Designing an antibody Fv against a bacterial DUF2442 domain-containing protein

Target, a bacterial DUF2442 domain-containing protein: MNTLISAEAKAQEVKITNEDLIVTLIDSREIKIPLVWFPKLFHATKAQRKKFRFIGNGIGIHWPSIDEDLSVPALLRI

Starting Fv, numbered sequentially along each chain: VH: QVQLVQSGAEVKKPGASVKVSCKAFGYTFTDYAIHWVRQAPGQGLEWVGWIIPLSGKTNYAQKFQGRVTMTRDTSISTAYMELSRLRSDDTAVYYCARERFGFGGLAIWGQGTMVTVSS VL: DIQMTQSPSSVSASVGDRVTIACRASESVLFYLNWYQQRPGKAPQLLIYAASLLQSGVPSRFSGSGSGTDFTLTINSLQPEDFATYYCQQNYSDPWTFGGGTKLEIK

Predicted starting complex, target first:
């Protein structure tokens, strides 16, 4: 059962800096990924970047104003 | 079960318009973009555009700009593609397809709608 | 628009063979590269997304690799149901563009 929590890979926090997308998982790991890998986020305003929703209790992250969707399990695999 | 079900085949004359419907089942319609992709007989796949059901926002391939209109009715979980001023080279199977969540890719496809344009 | 070039346009192979299909983008698409299978008379089906990630329900004999401009789909131990046309497609930027397809035929 312990691997099930890690296998689901869920976000609890998201930060965006000028250079990075930073996702904090429910198990406290941080993923730091170059923001340029996500063109919609890279070209978005600070206000747009802050307007997101978690989907599936953190399996996904959705930014409605720029229509960006990120799969947290997939982020761990790229 | 997640699926997309399209309206039936259409035969049209040059200059007419066609409107194809795509009804979504088994998921929250407003959570995923719907794309339209066409395939002429014996040819490859050609992207027509997308619609965001939540907002109604669209984006079309340049060659269809001015002739295609994508709409949706969220109350019946249905997307539409209308193509006007039809020509013989618009003869194709038209697919609707849903993005997967995260990193895109068209994970769910409708069965396709054959549109035949002939004089 | 980003042009996607597939090679070869067709390939003949036998059941049990290993087949590779190449896809090249005219400019970098990072990892935003998908692979589809289309059997005659059917809609396409997603095999691989994000260059290398296997779509749910797809057999593990399919794999994808590459990034940037050069990508490969590999089918290990070809099965009878794998004889189909394969398309790559980029979703890095609009318009989404497909490769011309690779028809995999039985030898």
């Amino acid at each position: 059962m312990n691997t099930l929590i890690s296998a689901e890979a869920k976000a609890q926090e998201v930060k965006i800096t000028n250079e990075d997308l930073i996702v904090t998982l429910i198990d406290s790991r941080e993923i730091k990924i170059p923001l340029v890998w996500f063109p919609k986020l890279f070209h978005a305003t600070k206000a747009q970047r802050k307007k997101f929703r978690f989907i599936g209790n953190g399996i996904g992250i959705h930014w409605p104003s720029i229509d960006e969707d990120l799969s947290v399990p997939a982020l761990l695999r790229i | 079960q997640v699926q997309l079900v399209q309206s039936g085949a259409e035969v049209k004359k040059p200059g007419a318009s066609v409107k194809v419907s795509c009804k979504a089942f088994g998921y929250t319609f407003t959570d995923y973009a719907i794309h339209w992709v066409r395939q002429a007989p014996g040819q490859g796949l050609e992207w027509v555009g997308w619609i965001i059901p939540l907002s109604g926002k669209t984006n079309y391939a340049q060659k269809f700009q001015g002739r295609v209109t994508m709409t949706r009715d969220t109350s019946i979980s249905t997307a539409y593609m209308e193509l006007s001023r039809l020509r013989s080279d618009d003869t194709a199977v038209y697919y609707c397809a849903r993005e997967r969540f995260g990193f895109g890719g068209l994970a769910i496809w409708g069965q396709g709608t054959m549109v035949t344009v002939s004089s | 628009d980003i042009q996607m070039t597939q090679s070869p346009s067709s390939v003949s192979a036998s059941v049990g063979d290993r087949v590779t299909i190449a896809c090249r983008a005219s400019e970098s698409v990072l990892f935003y590269l998908n692979w589809y299978q289309q059997r005659p008379g059917k809609a396409p089906q997603l095999l691989i997304y994000a260059a290398s990630l296997l779509q749910s329900g797809v057999p593990s004999r399919f794999s994808g690799s590459g990034s940037g401009t050069d990508f490969t789909l590999t089918i290990n131990s070809l099965q009878p149901e794998d004889f189909a046309t394969y398309y790559c497609q980029q979703n890095y930027s609009d318009p989404w563009t497909f490769g011309g397809g690779t028809k995999l035929e039985i030898k």

All structures and effects on binding described here were computed by a structure prediction model, not measured.

1. Heavy F101W was disfavored by the calculation relative to the starting design. The substitution enlarged an aromatic side chain in CDR-H3. Neither antibody could be placed reliably on the target, so no contact explained the difference, and the starting design remained the current lead.

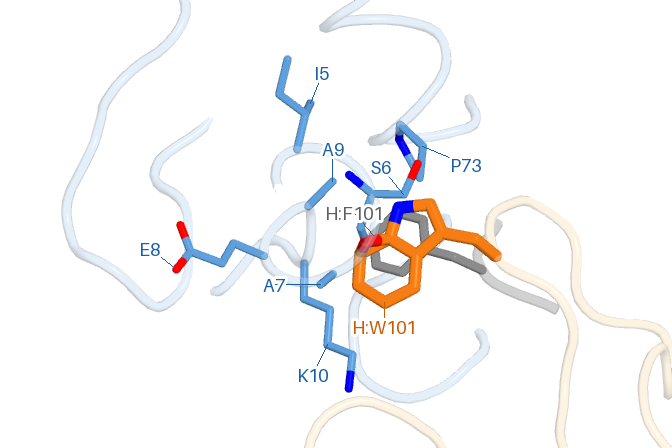
Heavy F101W is shown near target Ile5 to Lys10 and Pro73, with the old binder laid onto the new pose, the old side chain gray, the new one orange and target residues blue. Dashes in these pictures mark polar contacts in a single prediction; the text follows the consensus of the predictions, so the two can differ.

2. Heavy G102R also scored below the starting design. A flexible CDR-H3 glycine became a long, positively charged residue, which may have restricted the loop, but the binding mode remained too uncertain to tell.

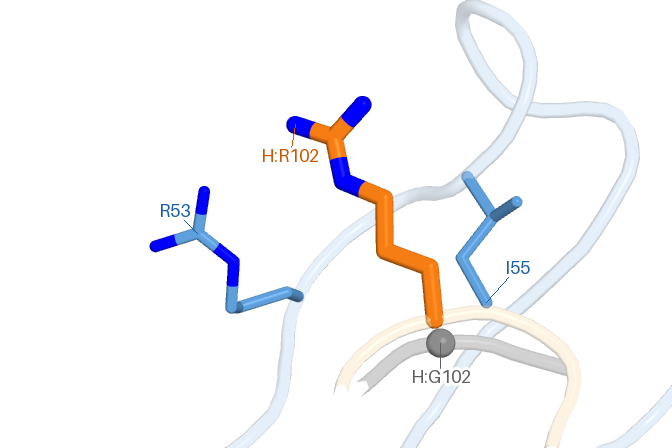
Heavy G102R is shown near target Arg53 and Ile55, with the old binder laid onto the new pose.

3. Light Y49R was predicted to impair binding. It exchanged an aromatic framework residue just before CDR-L2 for a charged one. Again there was no dependable model of the complex from which to read a cause.

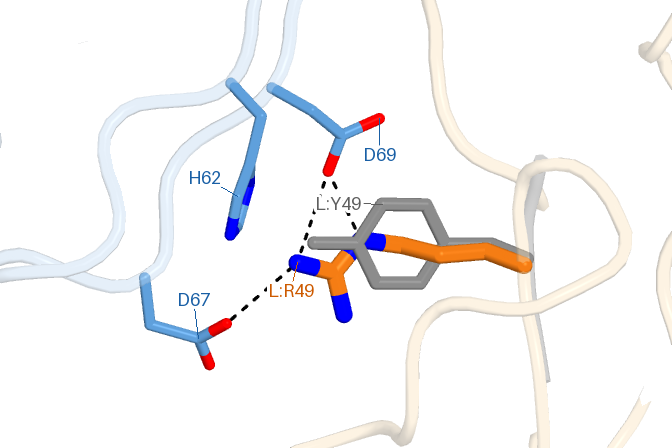
Light Y49R is shown near target His62, Asp67 and Asp69, with the old binder overlaid on the new pose.

4. Heavy I52R was predicted to improve binding and became the current lead. With isoleucine at this CDR-H2 position the antibody's placement had been uncertain, whereas arginine packed against target Asp67 and formed a salt bridge with it. Pairing with this acidic strand residue probably helped settle the complex, despite the nearby positive charge of target Lys40.

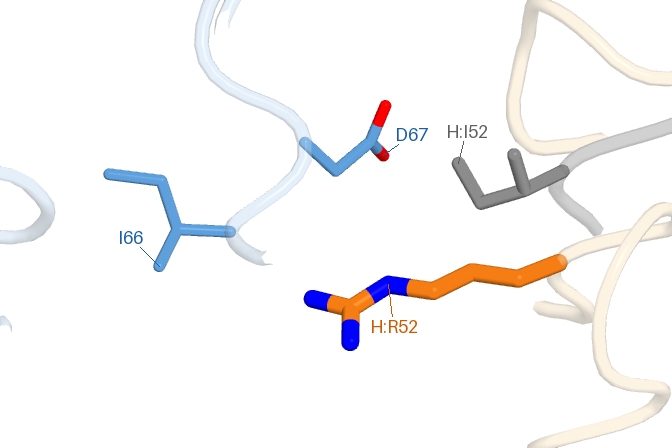
Heavy I52R is shown with target Ile66 and Asp67.

5. Heavy R52I + F103L scored far below the current lead. The reversion removed the salt bridge to target Asp67, while leucine replaced a CDR-H3 ring that had nestled among target Phe38, Leu70, Ala74, Leu75 and Ile78. The variant had no well-defined binding mode. Leucine may fill that hydrophobic patch less well, but its effect could not be separated from the loss of arginine.

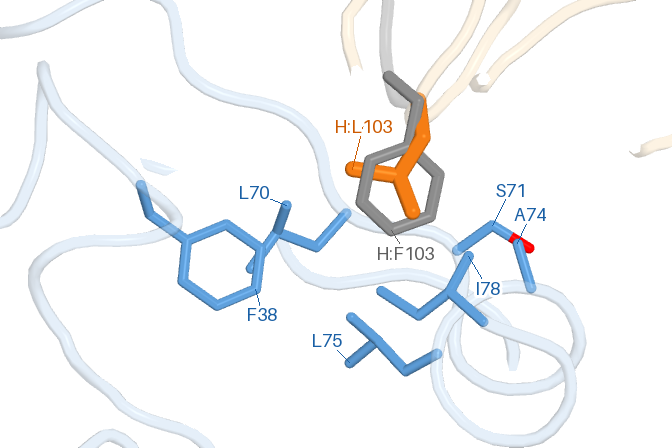
Heavy F103L is shown with target Phe38, Leu70, Ser71, Ala74, Leu75 and Ile78.

6. Heavy R52N was a poorer predicted binder than the current lead. Asparagine is shorter than arginine and neutral, so it could not keep the salt bridge to target Asp67, and the placement became uncertain again. In this background, polarity alone was apparently not enough.

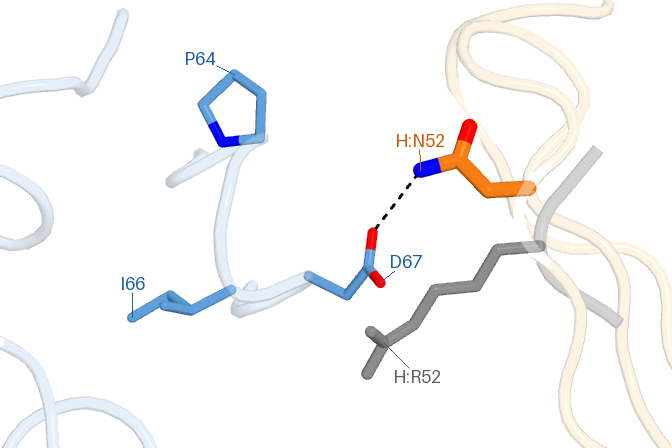
Heavy R52N is shown with target Pro64, Ile66 and Asp67.

7. Heavy F101Y + F103V was strongly disfavored by the calculation. In the current lead, heavy Phe101 lay across the target's strands at Ile55, Gly60, Asp69, Leu70 and Ser71, and heavy Phe103 covered the neighboring hydrophobic patch. The variant could not be positioned reliably. Burying a new hydroxyl or shrinking a ring to valine could each have been costly, and the pair did not reveal which mattered more.

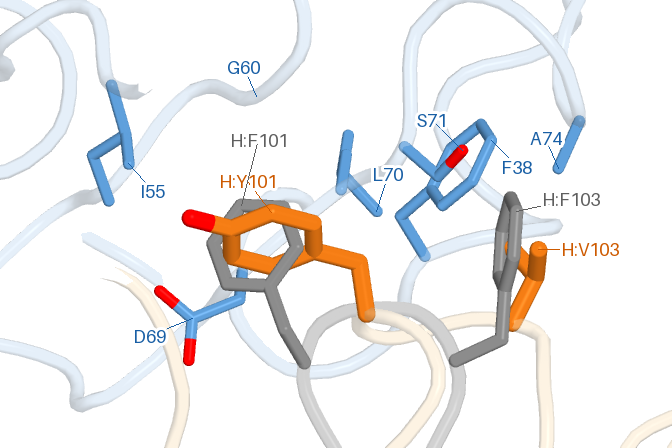
Heavy F101Y + F103V is shown with target Phe38, Ile55, Gly60, Asp69, Leu70, Ser71 and Ala74.

8. Heavy E99K was predicted to boost binding and joined heavy I52R in the current lead. The glutamate at the base of CDR-H3 had made no lasting contact, but lysine formed a salt bridge with target Asp69. A positive charge plausibly suited a target strand carrying both Asp67 and Asp69. Nearby, heavy Asp31 and Tyr32 came to rest against target His62, with heavy Asp31 adding a backbone hydrogen bond. Heavy Arg52 lost both its salt bridge to target Asp67 and its closeness to target Lys40.

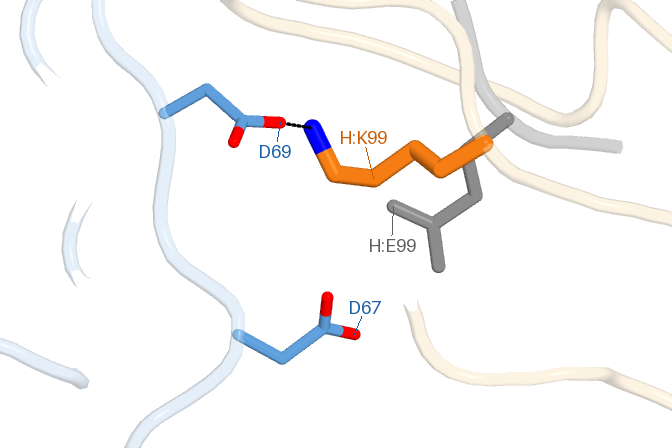
Heavy E99K is shown with target Asp67 and Asp69.

9. Heavy R52I scored about level with the current lead, which kept its arginine. That arginine now packed against target Ile66 and hydrogen-bonded to its backbone, whereas isoleucine only grazed target Pro64, Ser65 and Asp67. Heavy Lys99 gained a hydrogen bond to the backbone of target Asp67, though it also approached target Lys40. The arginine that had helped earlier thus seemed dispensable once the lysine engaged the acidic strand: a substitution's value can depend on its neighbors.

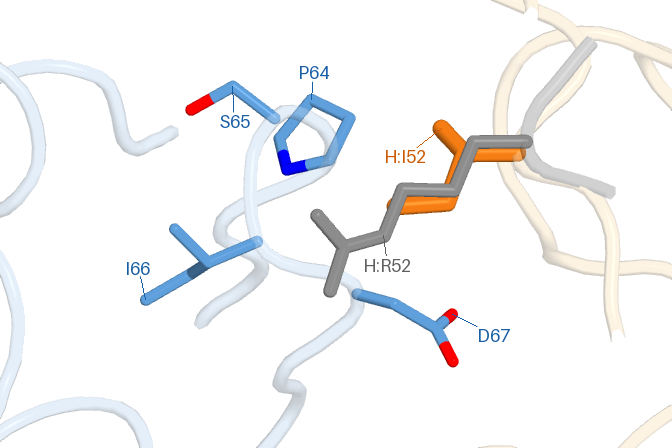
Heavy R52I is shown with target Pro64, Ser65, Ile66 and Asp67.

10. Heavy D31T + K99N was predicted to diminish binding. Heavy Asp31 in CDR-H1 had formed a salt bridge with target Arg53 and contacted target His62, while heavy Lys99 had paired with target Asp69. Neither neutral replacement held a stable contact. Heavy Tyr32 also left target His62, and heavy Ala33 lost its backbone hydrogen bond to target Asp67. Removing the charge pairs probably hurt, although the share of each was unresolved.

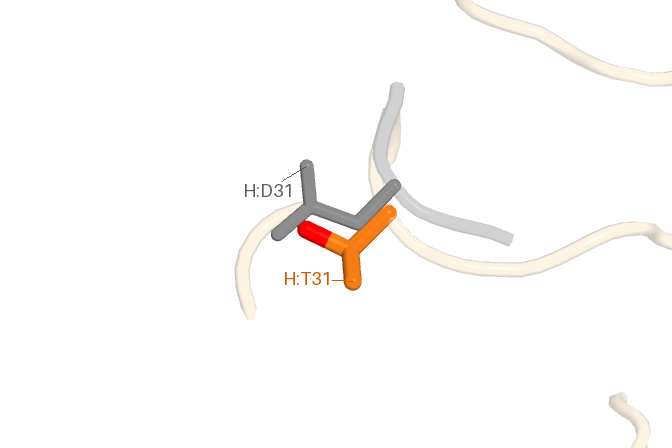
Heavy D31T is shown with the old binder laid onto the new pose and no target residue near enough to draw.

11. Heavy A33Y + G102H was a far poorer predicted binder. Heavy Ala33 in CDR-H1 had sat against target Asp67, hydrogen-bonding through its backbone, and heavy Gly102 had brushed target Asp69, Leu70 and Ser71. With rings at both positions, no convincing complex emerged. One or both probably needed to stay small for the loops to approach the strand.

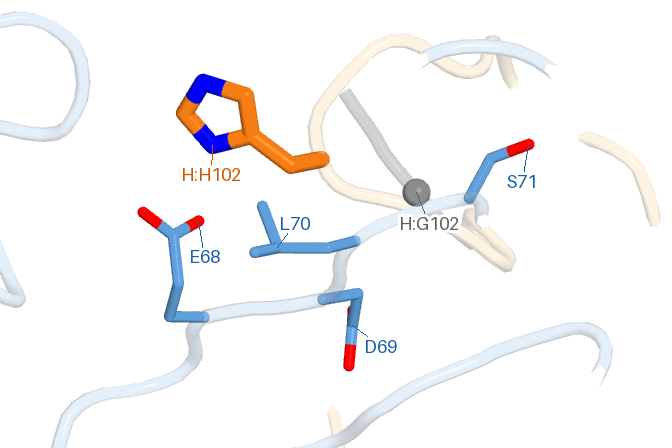
Heavy G102H is shown with target Glu68, Asp69, Leu70 and Ser71.

12. Heavy D31P scored below the current lead. Proline only skimmed target Arg53, giving up the aspartate's salt bridge there and its contacts with target His62. Heavy Tyr32 lost its packing on target His62 and heavy Ala33 its hydrogen bond to target Asp67, while heavy Arg52 shifted from target Ile66 back to target Asp67 and Lys40. This single substitution supported a role for the aspartate, although proline's rigid backbone may have mattered as well as the missing charge.

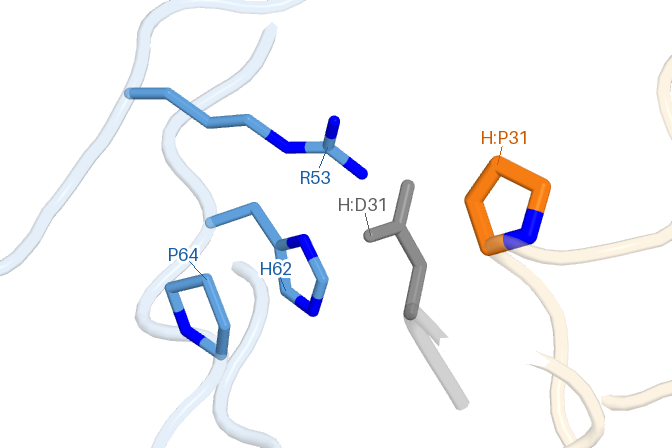
Heavy D31P is shown with target Arg53, His62 and Pro64.

13. Heavy A33G + R52G was disfavored by the calculation. Heavy Gly33 kept the backbone hydrogen bond to target Asp67 but not alanine's packing, and heavy Gly52 lost arginine's hold on target Ile66. Heavy Trp50 now met target Asp67, while heavy Tyr32 parted from target His62. Because isoleucine had been tolerated at heavy position 52, reduced packing or extra flexibility seemed a likelier cause than lost charge.

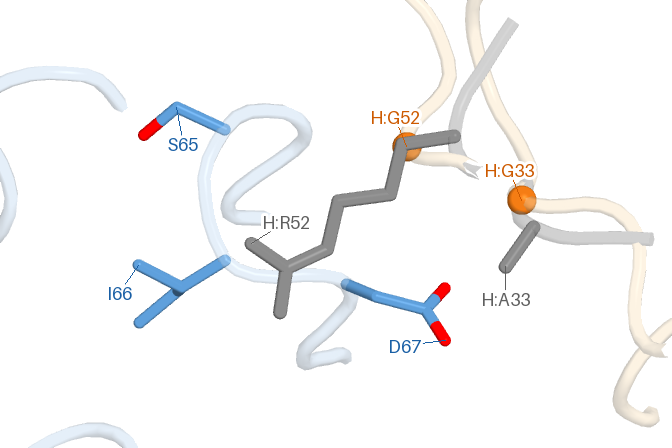
Heavy A33G + R52G is shown with target Ser65, Ile66 and Asp67.

14. Heavy S55N + light L53F was favored by the calculation and became the current lead. In CDR-L2, leucine had reached only target Arg77, whereas phenylalanine also lay against target Ala74 and Ile78. In CDR-H2, serine had made no consistent contact, and asparagine just grazed target Ser65. The contacts pointed to broader packing by the ring around the end of the target's helix as the likelier benefit, but neither substitution was tested alone.

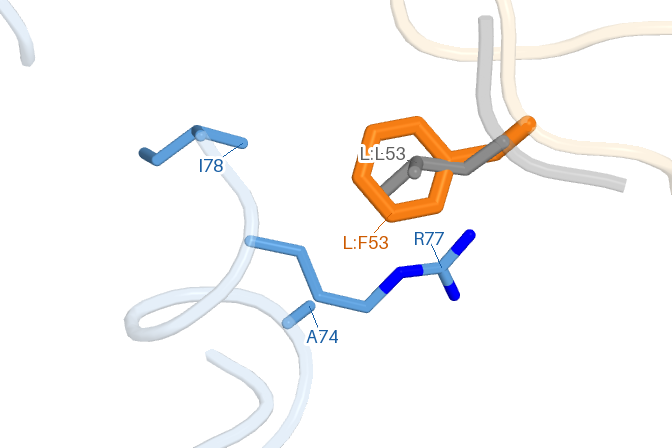
Light L53F is shown with target Ala74, Arg77 and Ile78.

15. Heavy F101K was predicted to impair binding severely. Phenylalanine had covered target Ile55, Gly60 and Asp69, and lysine retained only the contact with Ile55. Heavy Lys99 also lost its salt bridge to target Asp69, which instead hydrogen-bonded to heavy Tyr32. Even beside an acidic residue, this site appeared to suit a flat, nonpolar ring better than another positive charge.

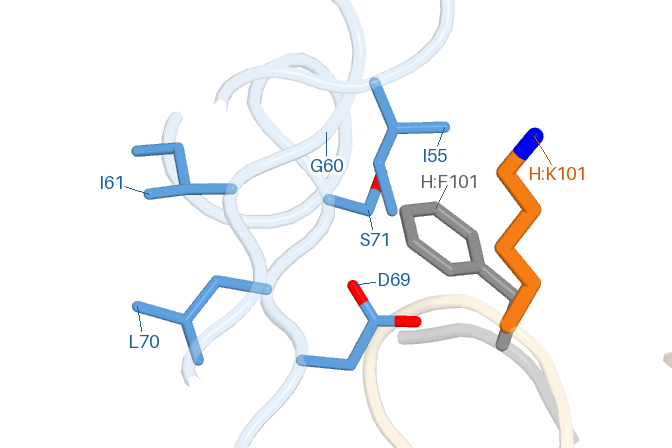
Heavy F101K is shown with target Ile55, Gly60, Ile61, Asp69, Leu70 and Ser71.

The best design was variant 14, carrying heavy I52R + S55N + E99K and light L53F. It was a far better predicted binder than the starting design, although its modelled interface was only moderately certain.

Final sequence: VH: QVQLVQSGAEVKKPGASVKVSCKAFGYTFTDYAIHWVRQAPGQGLEWVGWIRPLNGKTNYAQKFQGRVTMTRDTSISTAYMELSRLRSDDTAVYYCARKRFGFGGLAIWGQGTMVTVSS VL: DIQMTQSPSSVSASVGDRVTIACRASESVLFYLNWYQQRPGKAPQLLIYAASFLQSGVPSRFSGSGSGTDFTLTINSLQPEDFATYYCQQNYSDPWTFGGGTKLEIK

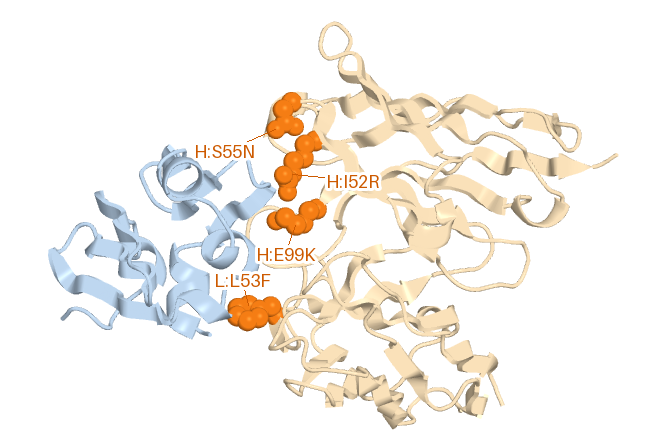
The whole final complex is shown with the target pale blue, the binder pale orange and the side chains that differ from the start as orange spheres.

The predictions favored a binder that matched the charges on the target's strands, with heavy Lys99 facing target Asp69 and heavy Asp31 facing target Arg53. Small residues lay alongside, with heavy Ala33 and Gly102 making backbone hydrogen bonds to target Asp67 and Asp69, respectively. Heavy Arg52 ended up bonding to the target backbone at Ser65 and Ile66, although isoleucine did about as well when tested with heavy Lys99 present.

They also favored aromatic packing: heavy Phe101 over target Ile55 and Gly60, heavy Phe103 in the patch around target Phe38, Leu70 and Leu75, and probably light Phe53 beside target Ala74 and Ile78. Light Leu30, Phe31, Tyr32 and Tyr92 covered the region of target Trp37 and Pro39, but were never varied.

The calculations argued against lysine at heavy position 101 and proline at heavy position 31. Less directly, since the evidence came from paired substitutions or uncertain complexes, they also argued against neutralizing both salt-bridging residues, shrinking heavy Phe103, adding bulk at heavy positions 33 and 102, or reducing heavy positions 33 and 52 together to glycine.